# Shaping a minibinder for a DUF3969 family protein

The target is a DUF3969 family protein from Gammaproteobacteria. Its binding site is an acidic surface, formed largely by loops, where aspartates and glutamates lie among methionine, phenylalanine and tyrosine side chains.

Target sequence: MKHISVPISKAAMARLDLDACIAGDLIEFYLSEEAYKVLWKTGVIEQINKALNIMIDDFEDEKLLSNERLLHAQQIIESKLVSTNCEILQKLLTLVNSALKHNTGIFFYF

Starting binder, 73 residues: SPKRHYSPAELEAIARRLFAEAKEEVRARGGEPRAIMRRARARFRARYAPGLSEEEYRTTKRGVMERVFRLLQ

Backbone model:
């Protein structure tokens, strides 16, 4: 199932890299087929991909790790929320903010 | 470079190879079976991204990874 993960610590992030996470390591958002379609329809993923020159896509693992990249993604999501008050975008923003707060990253498993 | 089109038989062969490699990697690490898809995607990306255009990569990835997903079932 397609999902987005945010490790809550550097140690949790290291464990994620090793497929060795323990309970509580990750904030996760699992996307239904409908939520996944809505996410793509907003254009936010395409805009993030273009701005950061990355490939969040079907059957692709991608991540945003640096503070600079996370802040850029935050700005893009906030901009979209002004014009489209969408629950999926609100959730995505919460995840990006969590990654910033914990000094980790946001991981897309699509 | 010209577009690469893989036949269904070629896609199946690639998928079975990646599935077998990913399954063995997960087994050797003592990992959970759900990691098999992630390892297969990583192996596909490493092997095919350098040699394909972006359009070829996305098309081939979809064909191969859909087949890997079916093998996991």
């Amino acid at each position: 199932m397609k999902h987005i993960s945010v490790p809550i610590s550097k140690a949790a992030m290291a464990r994620l890299d090793l497929d060795a996470c323990i309970a509580g390591d990750l904030i996760e958002f699992y996307l239904s087929e409908e939520a996944y379609k809505v996410l793509w329809k907003t254009g936010v993923i395409e805009q993030i991909n273009k701005a950061l020159n990355i490939m969040i896509d079907d059957f692709e693992d991608e991540k945003l790790l640096s503070n600079e990249r996370l802040l850029h993604a935050q700005q893009i999501i906030e901009s979209k929320l002004v014009s489209t008050n969408c629950e999926i975008l609100q959730k995505l923003l919460t995840l990006v903010n969590s990654a910033l707060k914990h000094n980790t990253g946001i991981f897309f498993y699509f | 470079s010209p577009k690469r089109h893989y036949s269904p038989a070629e896609l199946e062969a690639i998928a079975r190879r990646l599935f077998a490699e990913a399954k063995e990697e997960v087994r050797a690490r003592g990992g959970e079976p759900r990691a098999i898809m992630r390892r297969a995607r990583a192996r596909f990306r490493a092997r095919y991204a350098p040699g394909l255009s972006e359009e070829e990569y996305r098309t081939t990835k979809r064909g191969v990874m859909e087949r890997v997903f079916r093998l996991l079932q």

All structures and binding outcomes here are computational predictions, and none has been measured. Each step makes one or more replacements in the template, meaning the best binder so far.

## The edges of the site

Step 1. Would changing glutamate 54 to aspartate make the design bind better or worse?

Result: Neither; predicted binding is about the same, and the template stays. Binder Glu54 rests against target Met55, whereas the shorter aspartate has no lasting partner. The contact appears dispensable.

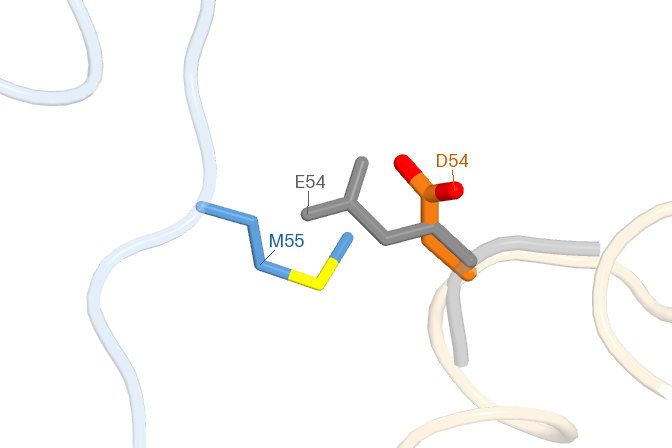
Glutamate 54 to aspartate near target Met55, with the old side chain gray, the new one orange and the target residue blue. Here and below, any dashes link polar atoms that lie close in one sampled model; the text goes by what most predictions agree on, which may be fewer bonds.

Step 2. Does glycine 31 to leucine improve, impair or maintain binding?

Result: It improves predicted binding, and Leu31 joins the template. Glycine offers no side chain in this binder loop, while leucine lies against target Asp19. Binder Arg29 also trades its salt bridge with that aspartate for a hydrogen bond to the backbone of target Leu18. The added packing may explain the gain.

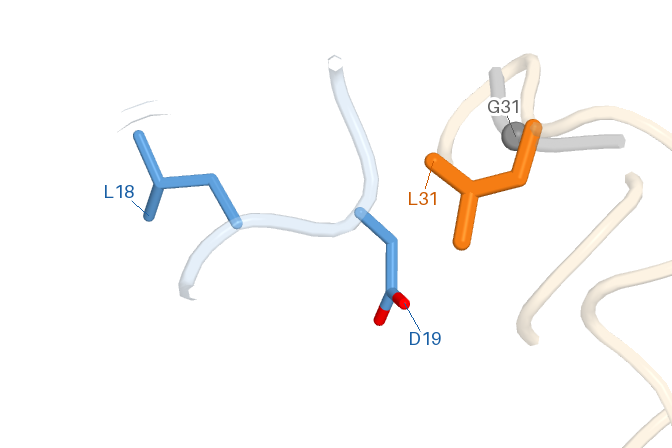
Glycine 31 to leucine, with target Leu18 and Asp19.

## The second helix and the target's aspartates

Step 3. How does leucine 31 to methionine, together with arginine 41 to glutamate, fare against the template?

Result: It fares far worse in the prediction and is dropped. Binder Arg41 lies against target Phe59 and forms a salt bridge with target Asp61; the variant has no reliable bound arrangement. Glutamate facing aspartate suggests repulsion, though the methionine may contribute.

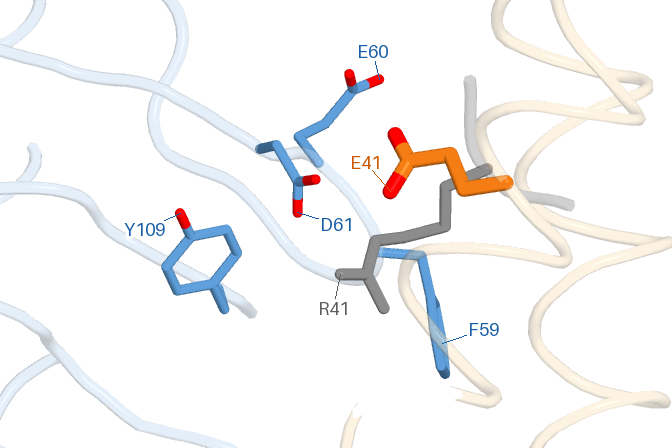
Arginine 41 to glutamate, with target Phe59, Glu60, Asp61 and Tyr109.

Step 4. Would the arginine 38 to asparagine variant bind better or worse than the template?

Result: Far worse, as modelled, so Arg38 stays. This binder arginine pairs with target Asp19 and leans on target Tyr109. Short, neutral asparagine probably cannot do either job, and the binder's placement becomes uncertain.

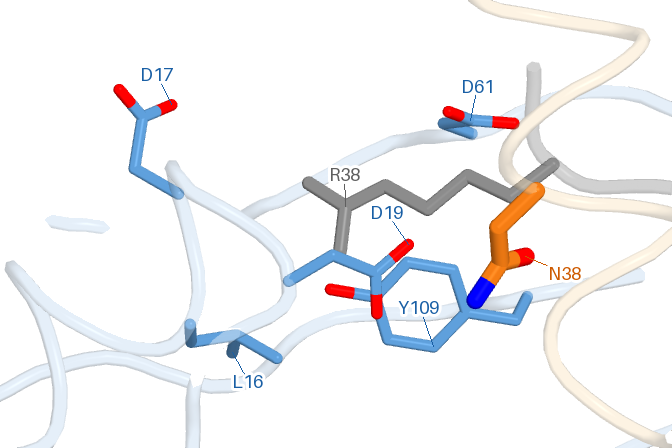
Arginine 38 to asparagine, with target Leu16, Asp19, Asp61 and Tyr109.

Step 5. Do arginine 39 to asparagine and arginine 41 to lysine together improve, impair or maintain binding?

Result: They are expected to improve it, and both enter the template. Binder position 39 gives up a salt bridge to target Asp19, while Lys41 preserves the contacts with target Phe59 and Asp61. Binder Lys61 gains packing against target Glu60, and binder Arg29 loses its hydrogen bond to target Leu18. Lysine may fit more easily while keeping the charge, but neither replacement can be credited alone.

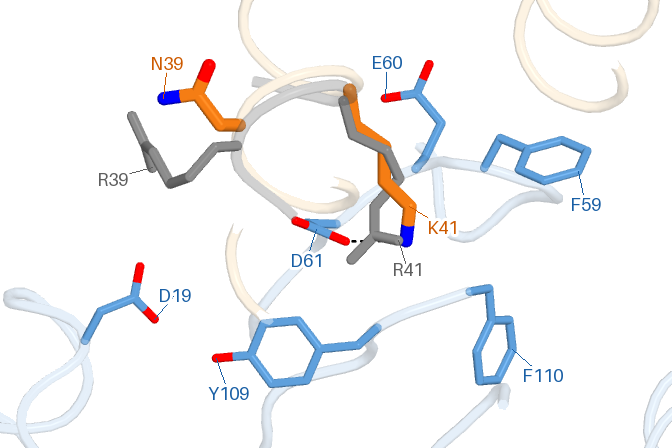
Arginine 41 to lysine and arginine 39 to asparagine, with target Asp19, Phe59, Glu60 and Asp61.

## Around the target's Phe59 and Glu60

Step 6. How does the binder fare with tyrosine 57 to asparagine and methionine 65 to tryptophan?

Result: It is predicted to fare far worse, and neither is kept. On the binder's third helix, Tyr57 covers target Met55 and Glu60 and hydrogen-bonds to the latter, while Met65 meets target Phe59. The variant yields no trustworthy complex, perhaps because asparagine leaves a gap, tryptophan crowds the site, or both.

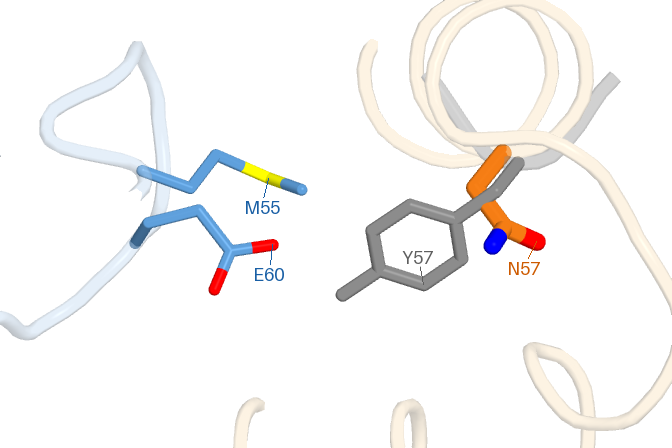
Tyrosine 57 to asparagine, with the variant overlaid on the template's pose beside target Met55 and Glu60.

Step 7. Would lysine 41 to arginine plus methionine 65 to leucine give better or worse binding?

Result: Computed binding is far worse, so the template stands. Both original side chains touch target Phe59, and the variant cannot be placed reliably. Since earlier templates accommodate Arg41, suspicion falls on leucine, whose branched shape may suit the ring less well than flexible methionine. The pair does not prove this.

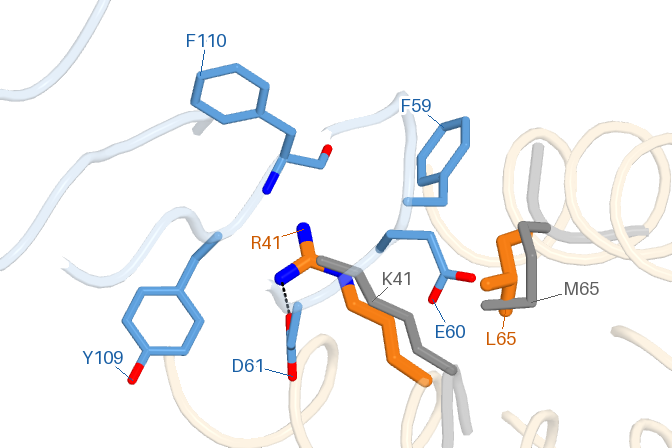
Lysine 41 to arginine and methionine 65 to leucine, with target Phe59, Glu60 and Asp61.

Step 8. Is binding improved, impaired or maintained by arginine 45 to asparagine with arginine 62 to leucine?

Result: Predicted binding is greatly impaired, and both are discarded. Binder Arg45 forms a salt bridge with target Glu60, whereas binder Arg62 only grazes target Asp58 and Phe59. No dependable complex emerges. Losing the bridge is the likelier cause, although both replacements remove positive charge near an acidic surface.

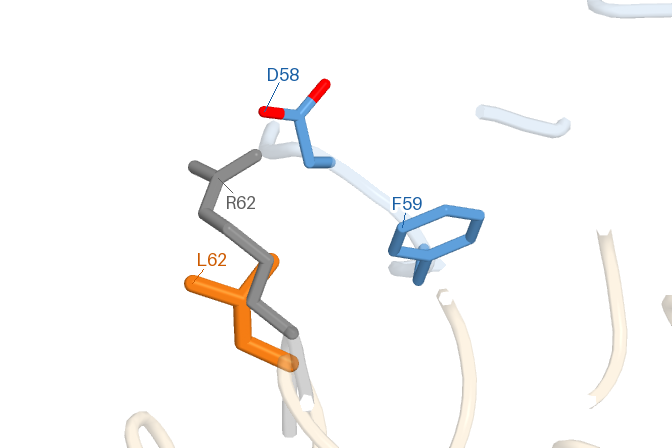
Arginine 62 to leucine, with target Asp58 and Phe59.

Step 9. How does arginine 62 to leucine fare alongside methionine 65 to glutamate?

Result: The pair fares far worse in the model and is set aside. The variant's position on the target is unresolved. Binder Met65 offers target Phe59 a nonpolar surface, and burying a carboxylate there would probably be costly. Leucine's share of the loss remains unknown.

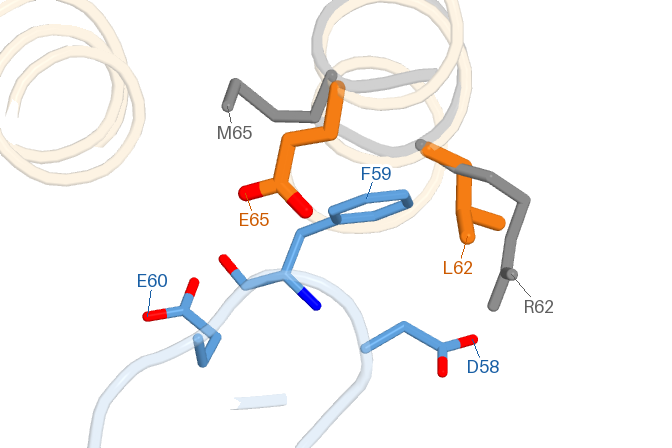
Methionine 65 to glutamate and arginine 62 to leucine, overlaid on the template's pose with target Asp58, Phe59 and Glu60.

Step 10. Would the lysine 61 to arginine variant bind better or worse?

Result: Far worse by prediction, so Lys61 remains. Either side chain forms salt bridges with target Asp57 and Glu60, hydrogen-bonds to the backbone of target Asp58, and lies along target Phe59 and Glu60. Binder Tyr57 loses its packing against target Glu60, while binder Arg58 gains some against target Met55. These small differences do not explain so large a drop.

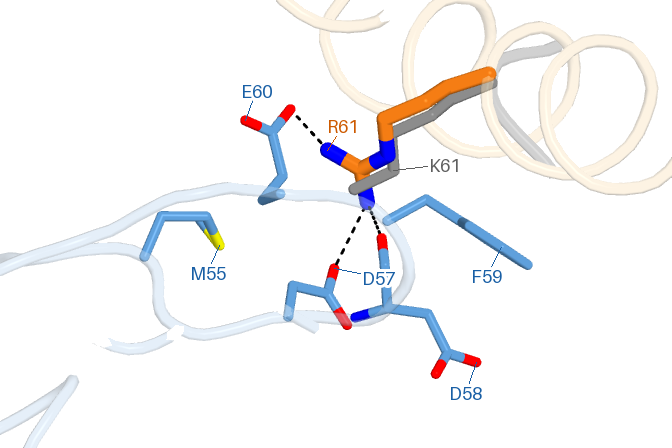
Lysine 61 to arginine, with target Met55, Asp57, Asp58, Phe59 and Glu60.

## Charged side chains along the helices

Step 11. Does lysine 41 to asparagine improve, impair or maintain binding?

Result: It sharply impairs modelled binding and is not kept. Binder Asn41 still touches target Phe59 and adds hydrogen bonds to that residue's backbone and to target Glu60, but loses the salt bridge to target Asp61. The binder shifts, and its Arg38 leaves target Asp19 and Tyr109 to pair with Asp61. The new hydrogen bonds apparently cannot replace a well-placed charge.

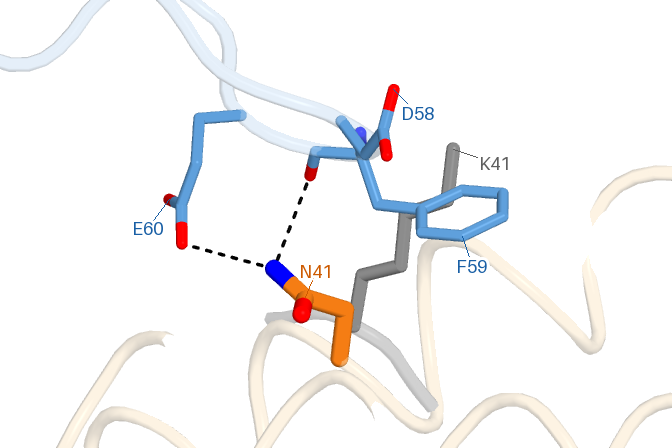
Lysine 41 to asparagine, with the old binder overlaid on the new pose beside target Asp58, Phe59 and Glu60.

Step 12. How does arginine 62 to asparagine fare against the template?

Result: It fares about equally in the prediction, and the template is unchanged. Both side chains merely brush target Asp58 and Phe59, so this charge seems to add little.

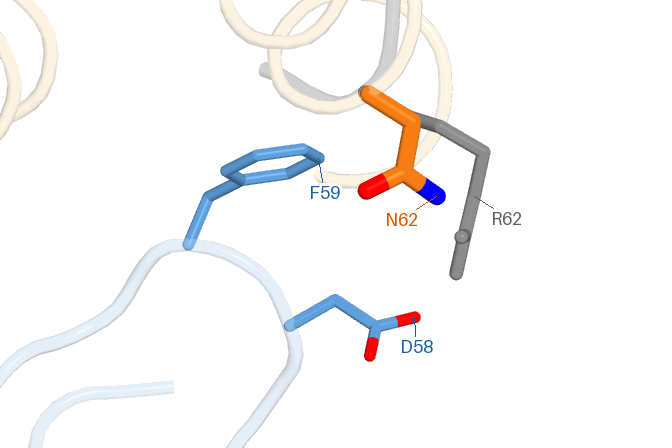
Arginine 62 to asparagine, with target Asp58 and Phe59.

Step 13. Would a variant with arginine 38 to glutamate and arginine 45 to methionine bind better or worse?

Result: It is expected to bind far worse, so both arginines stay. The replacements remove the binder's salt bridges from these positions to target Asp19 and Glu60, and no convincing complex remains. Glutamate may also repel target Asp19. Step 4 suggests that losing Arg38 could be enough.

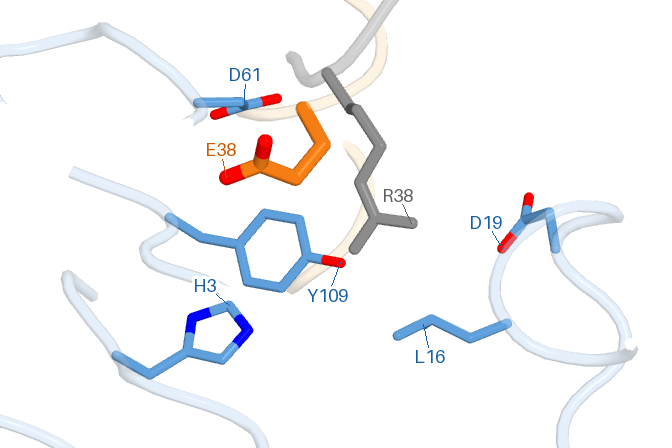
Arginine 38 to glutamate, with target His3, Leu16, Asp19, Asp61 and Tyr109.

Step 14. Do lysine 41 to arginine and glutamate 66 to lysine improve, impair or maintain binding?

Result: They severely impair computed binding, and neither is adopted. Binder Lys41 and Glu66 both rest against target Phe59, and the variant has no clear placement. The cause cannot be assigned to either replacement, but extra positive charge evidently guarantees nothing, even against an acidic site.

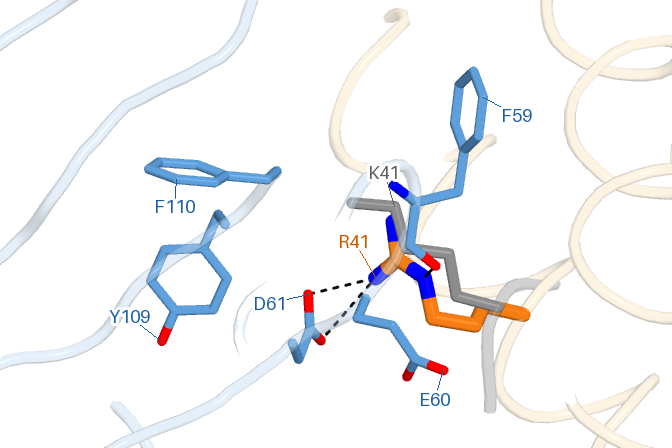
Lysine 41 to arginine, with target Phe59, Glu60, Asp61, Tyr109 and Phe110.

## The rim and the binder's amino terminus

Step 15. How does the binder fare with alanine 49 to leucine and phenylalanine 69 to glutamate?

Result: It is predicted to fare better, and both join the template. Neither original residue has a persistent target contact; now Leu49 just reaches target Met55, and Glu69 skims target Phe59. Binder Arg45 also gains packing against target Met55 and a salt bridge with target Glu62. The benefit may therefore be indirect, and it could come from either replacement or both.

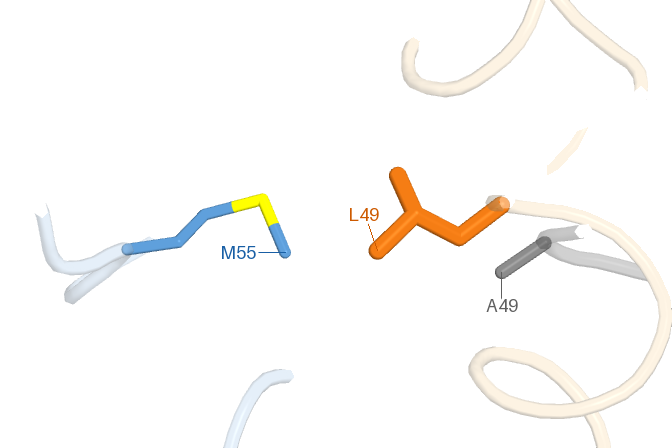
Alanine 49 to leucine, with target Met55.

Step 16. Would the proline 2 to arginine variant bind better or worse?

Result: Neither; modelled binding is about the same, and proline stays. This binder loop position makes no lasting target contact with either side chain, which probably explains the indifference.

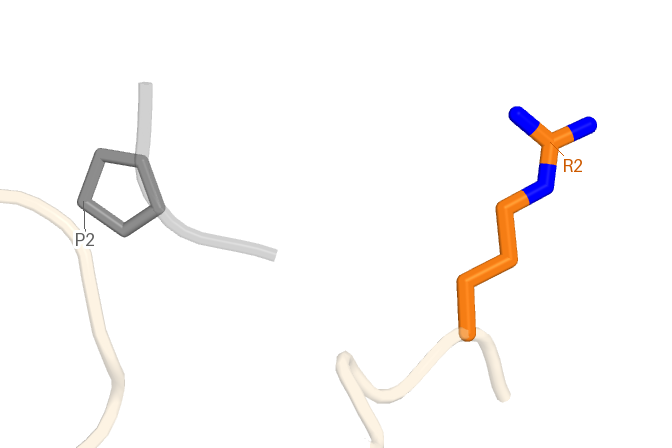
Proline 2 to arginine, with the old binder overlaid on the new pose and no target residue near enough to draw.

## The whole interface

The best design is the template from step 15, with predicted binding far better than the start. It carries glycine 31 to leucine, arginine 39 to asparagine, arginine 41 to lysine, alanine 49 to leucine and phenylalanine 69 to glutamate.

Final binder: SPKRHYSPAELEAIARRLFAEAKEEVRARGLEPRAIMRNAKARFRARYLPGLSEEEYRTTKRGVMERVERLLQ

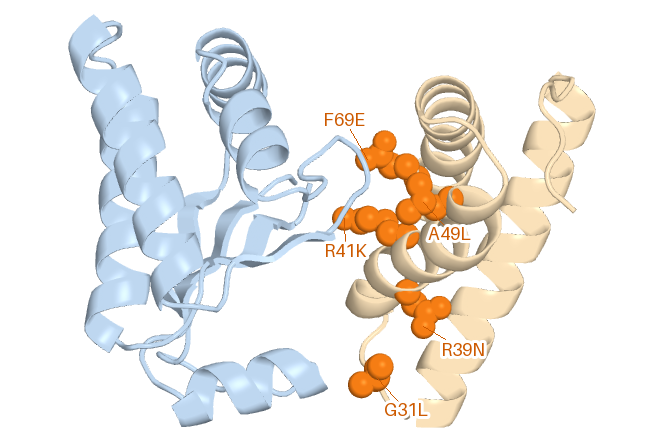
The final complex, with the target pale blue, the binder pale orange and side chains that differ from the start as orange spheres.

The predictions favor precisely placed positive side chains on the binder: Arg38 for target Asp19 and Tyr109, Lys41 for target Asp61, and Lys61 for target Asp57 and Glu60. Single replacements support each of these.

With less certainty, because the evidence comes from paired replacements, they favor keeping Arg45 beside target Glu60 and Glu62, aromatic Tyr57 over target Met55 and Glu60, and Met65 and Glu66 against target Phe59. At the edges they favor leucine at binder position 31, and Leu49 together with Glu69. Binder positions 2, 54 and 62 each tolerate the lone replacement tried.

The predictions argue against short neutral or acidic side chains at binder positions 38 and 41, and against even arginine at 61. They also suggest leaving Met65 alone, since every variant that alters it ranks far worse.